The target was a helix-turn-helix transcriptional regulator from Pseudomonas: MLGLQQQTRADKMNQNLLKFETVAAKVQLSRKSIYDKIRNNQFPKPRKLGRASRWIESEINDWIQLLPTSASV

The starting design was a 77-residue minibinder: SMLSNLRREIEEKLKQLSPKYLARVERDWEDFKEAYDEVIRNGGNGNGSSPLENRAIDMAYELIFAIDDLLEEQAAQ

Folding the sequences together gives this model.
Amino acid sequence: MLGLQQQTRADKMNQNLLKFETVAAKVQLSRKSIYDKIRNNQFPKPRKLGRASRWIESEINDWIQLLPTSASV
Amino acid sequence: SMLSNLRREIEEKLKQLSPKYLARVERDWEDFKEAYDEVIRNGGNGNGSSPLENRAIDMAYELIFAIDDLLEEQAAQ
């Protein structure tokens, strides 16, 4: 039995939950900008953990990967 | 201020909910009002310069999202 496969599966199922401040740092956007994007369905919605909101890190990383590239480089 | 504008938006949206739907967010609304009042009592300007203000702003947006979902549900009835 491969323990690495088991750890990899657990990592996928136990994805990191990020606080707002960590999300803002990762995407380099203001608090207002992030919430405005969420309202427009242009940013991953948080999950509720009791009264707290937490973002799934893989969803943030996927969103970053889908950002358009600059044509002016 | 950002926080006062968000509170005004919440108040306007709450007026659109029937009593059945309003009851479902009543606790969250009271919790937000308490957080808002604490920001004011501590001299905050509502623009998110402190953890206390940022928490109140987050509560406001989460409440707006919840109310918007209920308004959609109400309109579908």
């Amino acid at each position: 039995m491969l323990g690495l496969q088991q750890q990899t599966r657990a990592d996928k199922m136990n994805q990191n939950l990020l606080k707002f401040e960590t999300v803002a740092a990762k995407v380099q956007l203001s608090r207002k900008s992030i919430y405005d994007k969420i309202r427009n369905n242009q940013f991953p919605k948080p999950r509720k953990l009791g009264r707290a909101s937490r973002w799934i890190e893989s969803e943030i990383n996927d969103w970053i990967q889908l950002l358009p590239t600059s044509a002016s480089v | 201020s950002m926080l006062s504008n968000l509170r005004r938006e919440i108040e306007e949206k709450l007026k659109q909910l029937s009593p059945k739907y309003l009851a479902r967010v009543e606790r969250d609304w009271e919790d937000f009002k308490e957080a808002y009042d604490e920001v004011i009592r501590n001299g905050g300007n509502g623009n998110g310069s402190s953890p206390l203000e940022n928490r109140a702003i987050d509560m406001a947006y989460e409440l707006i999202f919840a109310i918007d979902d209920l308004l959609e549900e109400q309109a579908a009835q």

Every structure and outcome here was predicted by a model, and none was measured.

The first round tried Tyr61Phe + Ile64Glu + Phe65Asp, and by the model the design became far less likely to bind. On binder helix 3, Tyr61 and Phe65 had rested against the target's Tyr35 and Arg39, with Phe65 also reaching target Ile38, while Ile64 had only grazed Arg39. The variant could not be placed reliably. Putting a carboxylate where an aromatic ring had covered nonpolar surface was a plausible cause, though it was not tested alone.

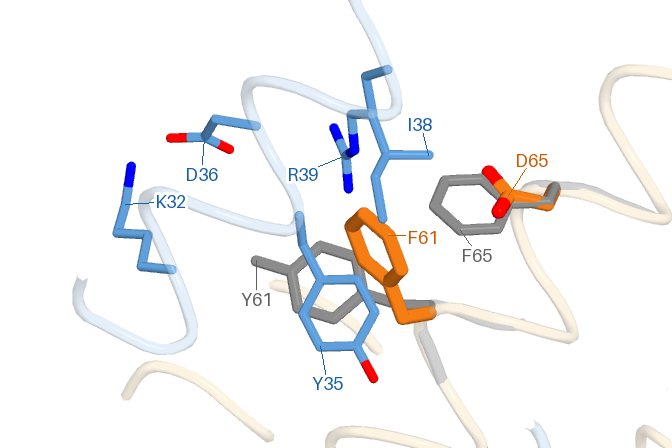
Tyr61Phe + Phe65Asp overlaid on the earlier pose, with old side chains gray, new ones orange, and target Lys32, Tyr35, Asp36, Ile38 and Arg39 blue. In every panel, a dashed line is a polar contact in that particular model; the text counts only contacts that most of the models share.

Round two, Glu62Ser + Leu63Asn, made binding more likely in the model and became the best design so far. The binder's Glu62 had formed a salt bridge with target Lys48 and a hydrogen bond with target Ser53, whereas serine only brushed them. Meanwhile, binder Asp28 switched its salt bridge from target Arg51 to Lys48, so the shorter side chain may have made room for a new partner. Position 63 had no lasting contact either way.

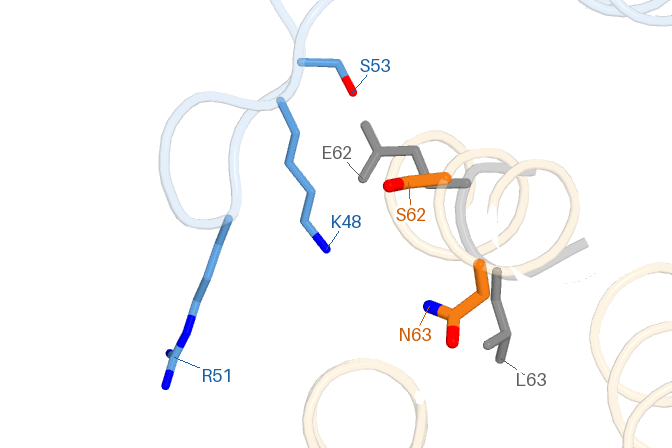
Glu62Ser + Leu63Asn, with target Lys48, Arg51 and Ser53.

Next came Glu11Lys + Ala23Lys + Ser49Asp + Glu53Asp, which the model judged more likely to bind, and all four were kept. None of these positions held a steady contact with the target. Elsewhere, binder Asp31 settled against target Arg51, and binder Asp69 gained a salt bridge to target Lys45. The benefit was presumably indirect.

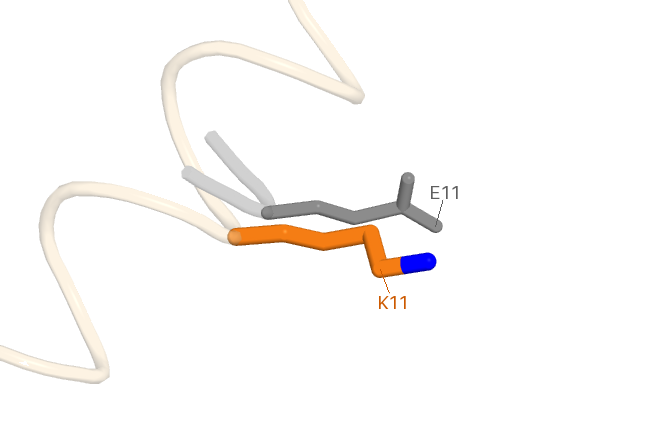
Glu11Lys, with no target residue close enough to draw.

With Arg27Gln + Asn54Ile + Ile57Phe, round four made predicted binding much less likely. The binder's Asn54 had hydrogen-bonded to target Arg31, and isoleucine kept the packing without that bond. The new Phe57 leaned on target Tyr35, and Gln27 skimmed target Arg51. Added nonpolar contact apparently could not replace the polar one.

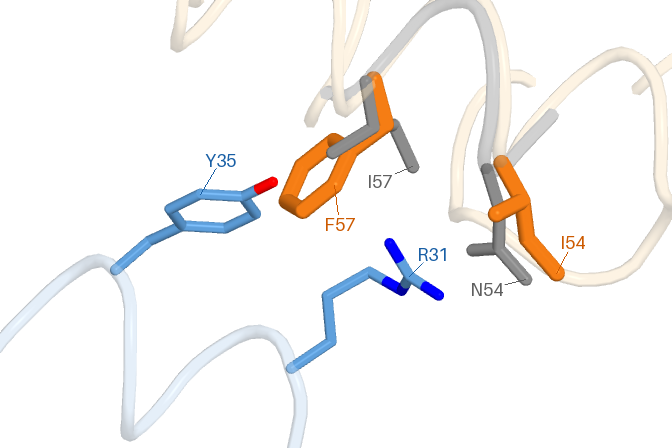
Asn54Ile + Ile57Phe, beside target Arg31 and Tyr35.

Round five introduced Met2Ile + Asp58Trp + Tyr61Phe, and the model found binding far less likely. It gave no dependable arrangement of the two proteins. The binder's Asp58 had made a salt bridge to target Arg31 and a hydrogen bond to target Tyr35, a pairing that bulky, neutral tryptophan could hardly reproduce. Altering binder Met2, which lay against target Lys32, or removing the hydroxyl of Tyr61 may also have mattered.

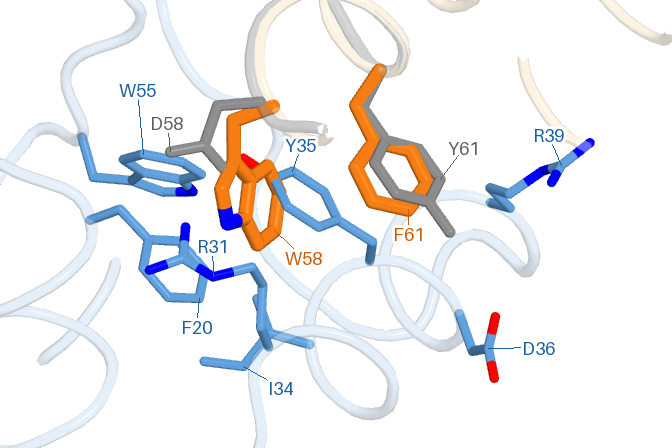
Asp58Trp + Tyr61Phe on the earlier pose, with target residues including Phe20, Arg31, Tyr35 and Arg39.

Arg8Thr + Glu72Ile, in round six, left the modelled chance of binding about the same and was not kept. Neither binder position engaged the target before or after, which probably explained why even removing their charges mattered little.

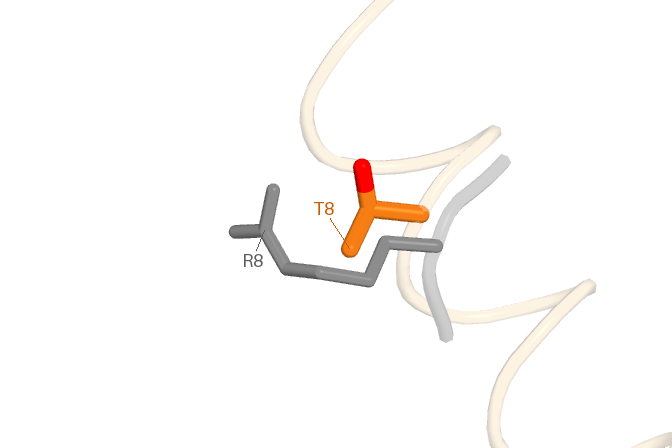
Arg8Thr, with no target residue within drawing range.

Round seven paired Asp58Asn + Phe65Leu, giving a design far less likely to bind, by the model. Binder Asn58 hydrogen-bonded to target Arg31 and met target Phe20, but the salt bridge and the bond to target Tyr35 were gone. Leu65 still lay against target Tyr35 and Ile38, trading Pro46 for Arg39. Binder Met2 also left target Lys32. New contacts, including a salt bridge from binder Asp68 to target Arg39, evidently did not compensate.

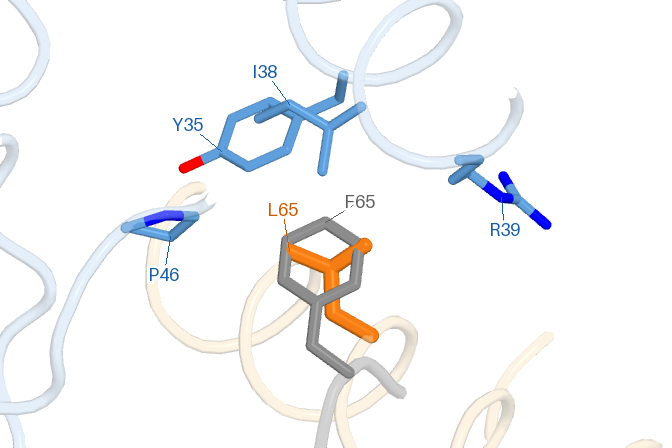
Phe65Leu, among target Tyr35, Ile38, Arg39 and Pro46.

In round eight, Arg27Lys + Asn54His + Tyr61Phe + Phe65Val sharply lowered the predicted likelihood of binding. No trustworthy complex emerged. Valine was probably too short to span target Tyr35, Ile38 and Pro46 as Phe65 had, but the interface residues Asn54 and Tyr61 had changed too.

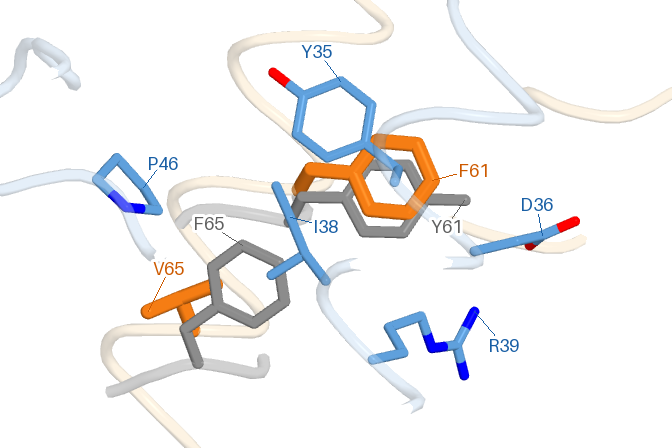
Tyr61Phe + Phe65Val, with target Tyr35, Asp36, Ile38, Arg39 and Pro46.

Round nine tested Arg27Glu + Asp58Asn, and binding became far less likely in the model. Binder Glu27 only grazed target Arg51. This time Asn58 kept the hydrogen bond to target Tyr35, but it again lacked the salt bridge to target Arg31, and binder Asp69 lost its bridge to target Lys45. Since asparagine is nearly the shape of aspartate, this round and round seven suggested that the charge at 58 mattered.

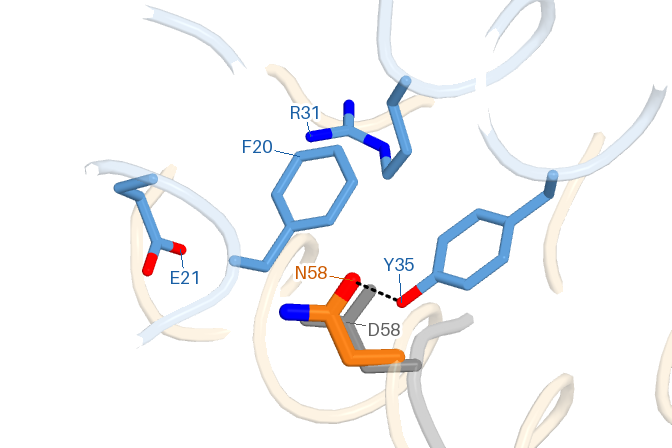
Asp58Asn, with target Phe20, Glu21, Arg31 and Tyr35.

Glu9Met + Ile57Tyr + Tyr61Gly + Phe65Tyr followed in round ten, and the model rated it much less likely to bind. Its position on the target was uncertain. The mutations removed both the Glu9 charge that had paired with target Arg39 and the Tyr61 ring that had lain beside that arginine. Glycine may also have loosened binder helix 3.

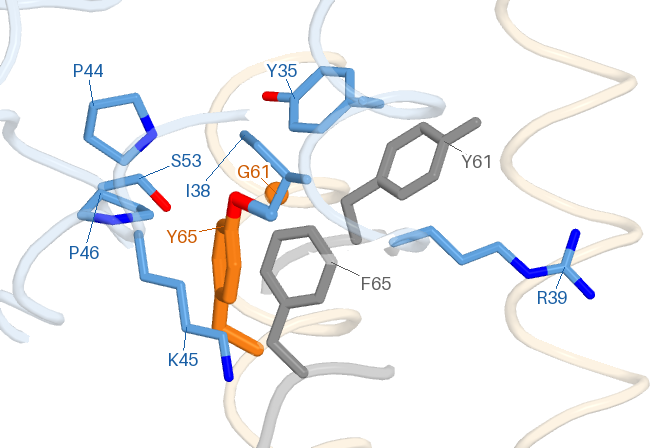
Tyr61Gly + Phe65Tyr, with target residues including Tyr35, Ile38, Arg39 and Pro46.

Round eleven, Arg7Lys + Arg27Lys + Glu72Ile, was about as likely to bind as the best design so far, by the model, and was set aside. Binder positions 7 and 72 made no lasting contact. Lys27 came near the similarly charged target Arg51, with no evident net cost.

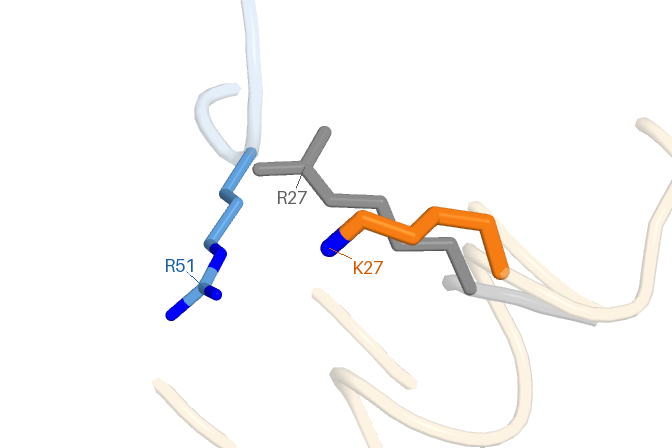
Arg27Lys, near target Arg51.

For Glu9Met + Arg27Ser + Asn54Ser, in round twelve, the model made binding far less likely. Binder Met9 still touched target Arg39 but could not form the salt bridge, and Ser54 scarcely reached target Arg31, losing the hydrogen bond. Position 27 stayed out of contact. Either lost polar interaction could have explained the drop.

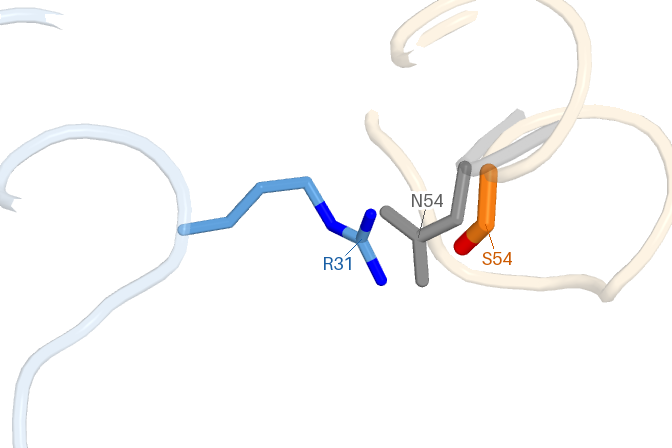
Asn54Ser, beside target Arg31.

Round thirteen combined Arg27Lys + Ser62Ala + Glu72Ile, which was more likely to bind by the model and became the best design so far. Binder Ala62 kept only a light touch on target Ser53, Lys27 again approached target Arg51, and binder Asp58 no longer sat near the negative target Glu21. The mutations at 27 and 72 had made little difference alongside Arg7Lys in round eleven, so Ser62Ala was the likeliest contributor. Alanine favors a helix more than serine does, and it may have steadied the stretch carrying Asp58, Tyr61 and Phe65.

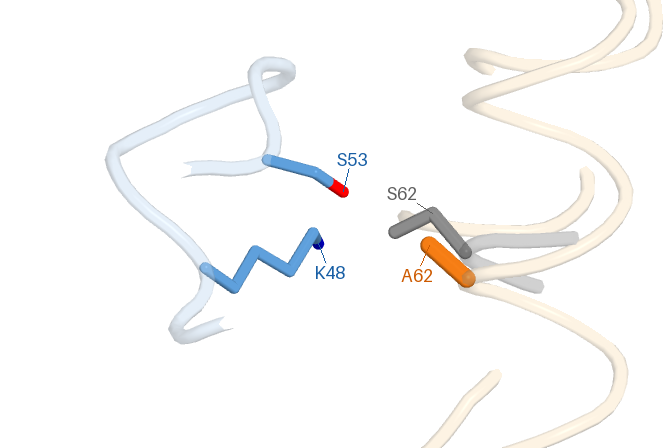
Ser62Ala, with target Lys48 and Ser53.

Glu34His + Tyr61Asp, in round fourteen, left the design far less likely to bind in the prediction. The model could not settle on a complex. Binder Glu34 had formed a salt bridge with target Arg51, which a mostly neutral histidine would struggle to keep. Aspartate at 61 might have attracted target Arg39, but it offered no broad ring to lay against that arginine and Tyr35.

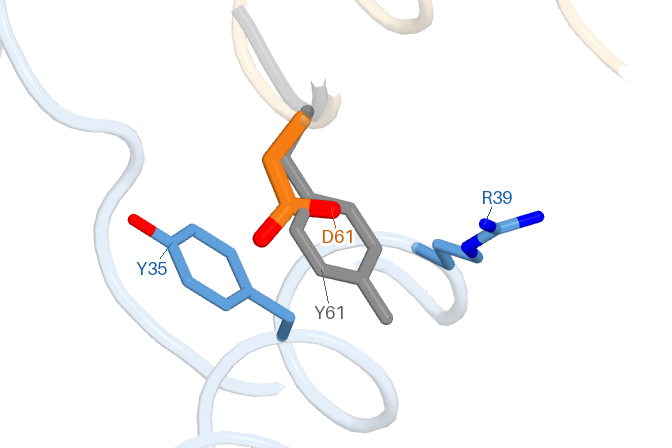
Tyr61Asp on the earlier pose, with target Tyr35 and Arg39.

Round fifteen brought Leu6Met + Asp58Gly + Ala62Val, and the computed likelihood of binding fell steeply. No reliable placement was found. Glycine at 58 left no side chain to hold target Arg31 and Tyr35, and both glycine and branched valine tend to weaken helices. Binder Leu6 had only brushed target Arg39, making it a weaker suspect.

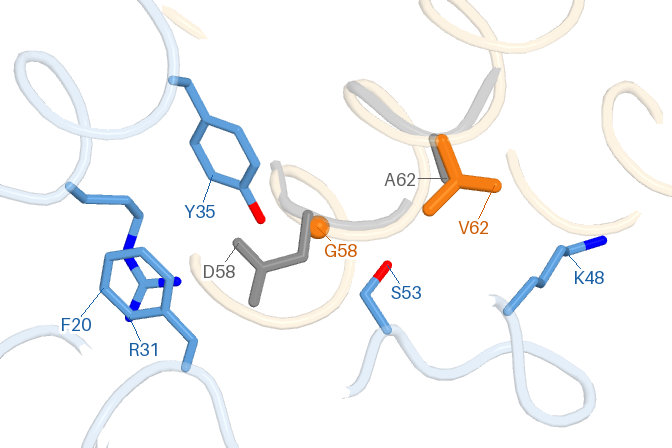
Asp58Gly + Ala62Val on the earlier pose, with target Phe20, Arg31, Tyr35, Lys48 and Ser53.

In round sixteen, Glu34Asp + Phe65Pro was far less likely to bind, according to the model. The binding arrangement was unresolved. Proline removed the ring that had covered target Tyr35, Ile38 and Pro46 and, lacking a backbone amide hydrogen, probably distorted binder helix 3. Asp34 kept its charge but had less reach toward target Arg51.

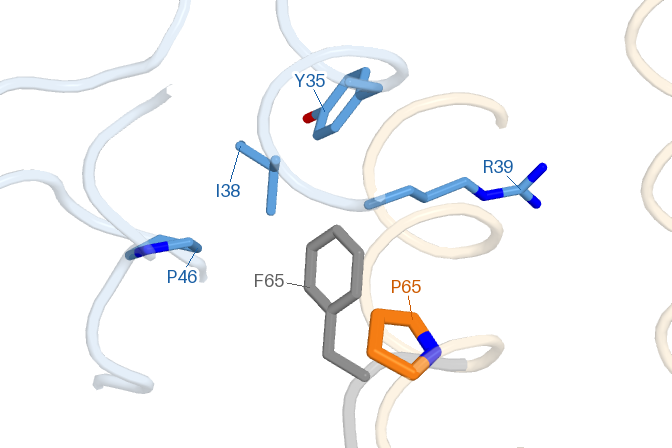
Phe65Pro, with target Tyr35, Ile38, Arg39 and Pro46.

Round seventeen tried Asp58Tyr + Met59His, and modelled binding became much less likely. There was no dependable complex to inspect. Like tryptophan earlier, tyrosine at 58 brought bulk without a charge for target Arg31. Binder Met59 had lain against target Arg51, so replacing it may have added to the loss.

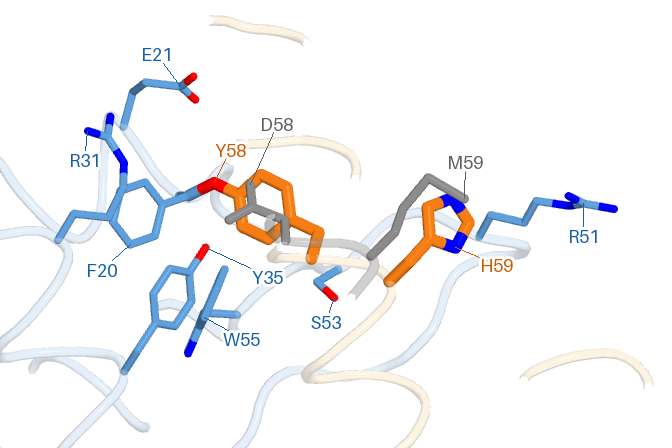
Asp58Tyr + Met59His, with target residues including Arg31, Tyr35 and Arg51.

Met2Asp + Asp28Glu + Asp31Tyr + Asp58Trp made up round eighteen, which the model considered far less likely to bind. It could not position this variant with confidence. The binder's Asp28, Asp31 and Asp58 had paired with target Lys48, Arg51 and Arg31, respectively, and only position 28 stayed acidic. Lost charge pairing was a reasonable explanation, though Met2 had also supplied contact with target Lys32.

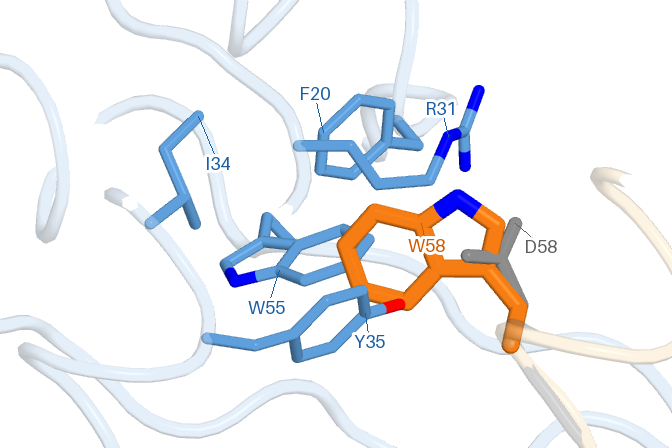
Asp58Trp on the earlier pose, with target Phe20, Arg31, Ile34, Tyr35 and Trp55.

Round nineteen, Leu6Glu + Asp28Tyr + Asp31Tyr + Tyr61Val, also came out far less likely to bind by the model. Its placement remained unclear. The tyrosines removed charges from binder helix 2 that had met target Lys48 and Arg51, while valine shrank the side chain facing target Tyr35 and Arg39. Their separate effects could not be distinguished.

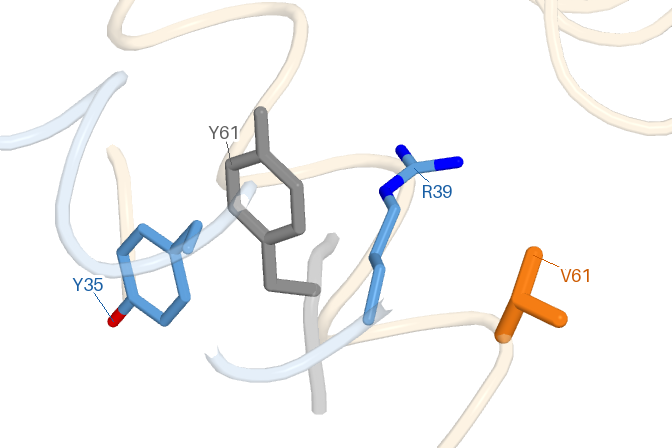
Tyr61Val on the earlier pose, with target Tyr35 and Arg39.

The best design overall came from round thirteen. It carried Glu11Lys + Ala23Lys + Arg27Lys + Ser49Asp + Glu53Asp + Glu62Ala + Leu63Asn + Glu72Ile. By the model it was far more likely to bind than the start, and its interface was predicted with confidence.

Its sequence was: SMLSNLRREIKEKLKQLSPKYLKRVEKDWEDFKEAYDEVIRNGGNGNGDSPLDNRAIDMAYANIFAIDDLLIEQAAQ

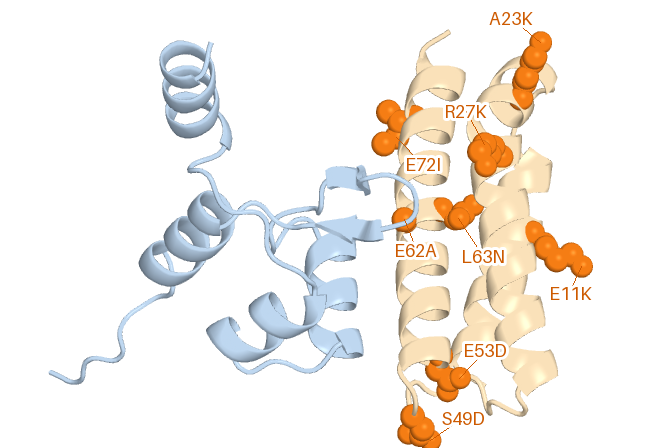
The final complex, with the target pale blue, the binder pale orange, and side chains that differ from the start as orange spheres.

Against this target, the predictions favored an interface centered on binder helix 3. There, aspartate at 58 joined target Arg31 and Tyr35, and asparagine at 54 hydrogen-bonded to that same arginine. The aromatic Tyr61 covered target Tyr35 and Arg39, while Phe65 covered target Tyr35, Ile38 and Pro46. Every variant that changed any of these binder residues fared far worse, although each carried other mutations too.

Around that center, the predictions favored acidic binder residues facing the target's basic ones: Glu9 for Arg39, Asp28 for Lys48, Asp31 and Glu34 for Arg51, and Asp69 for Lys45. Binder Met2 and Met59 added packing against target Lys32 and Arg51. A small residue suited binder position 62, with alanine faring best, and the gains came from mutations beside or away from the central contacts. By the model, the things to avoid were neutralizing Asp58, shrinking or charging the aromatic positions, stripping the surrounding acids, and putting glycine or proline into helix 3.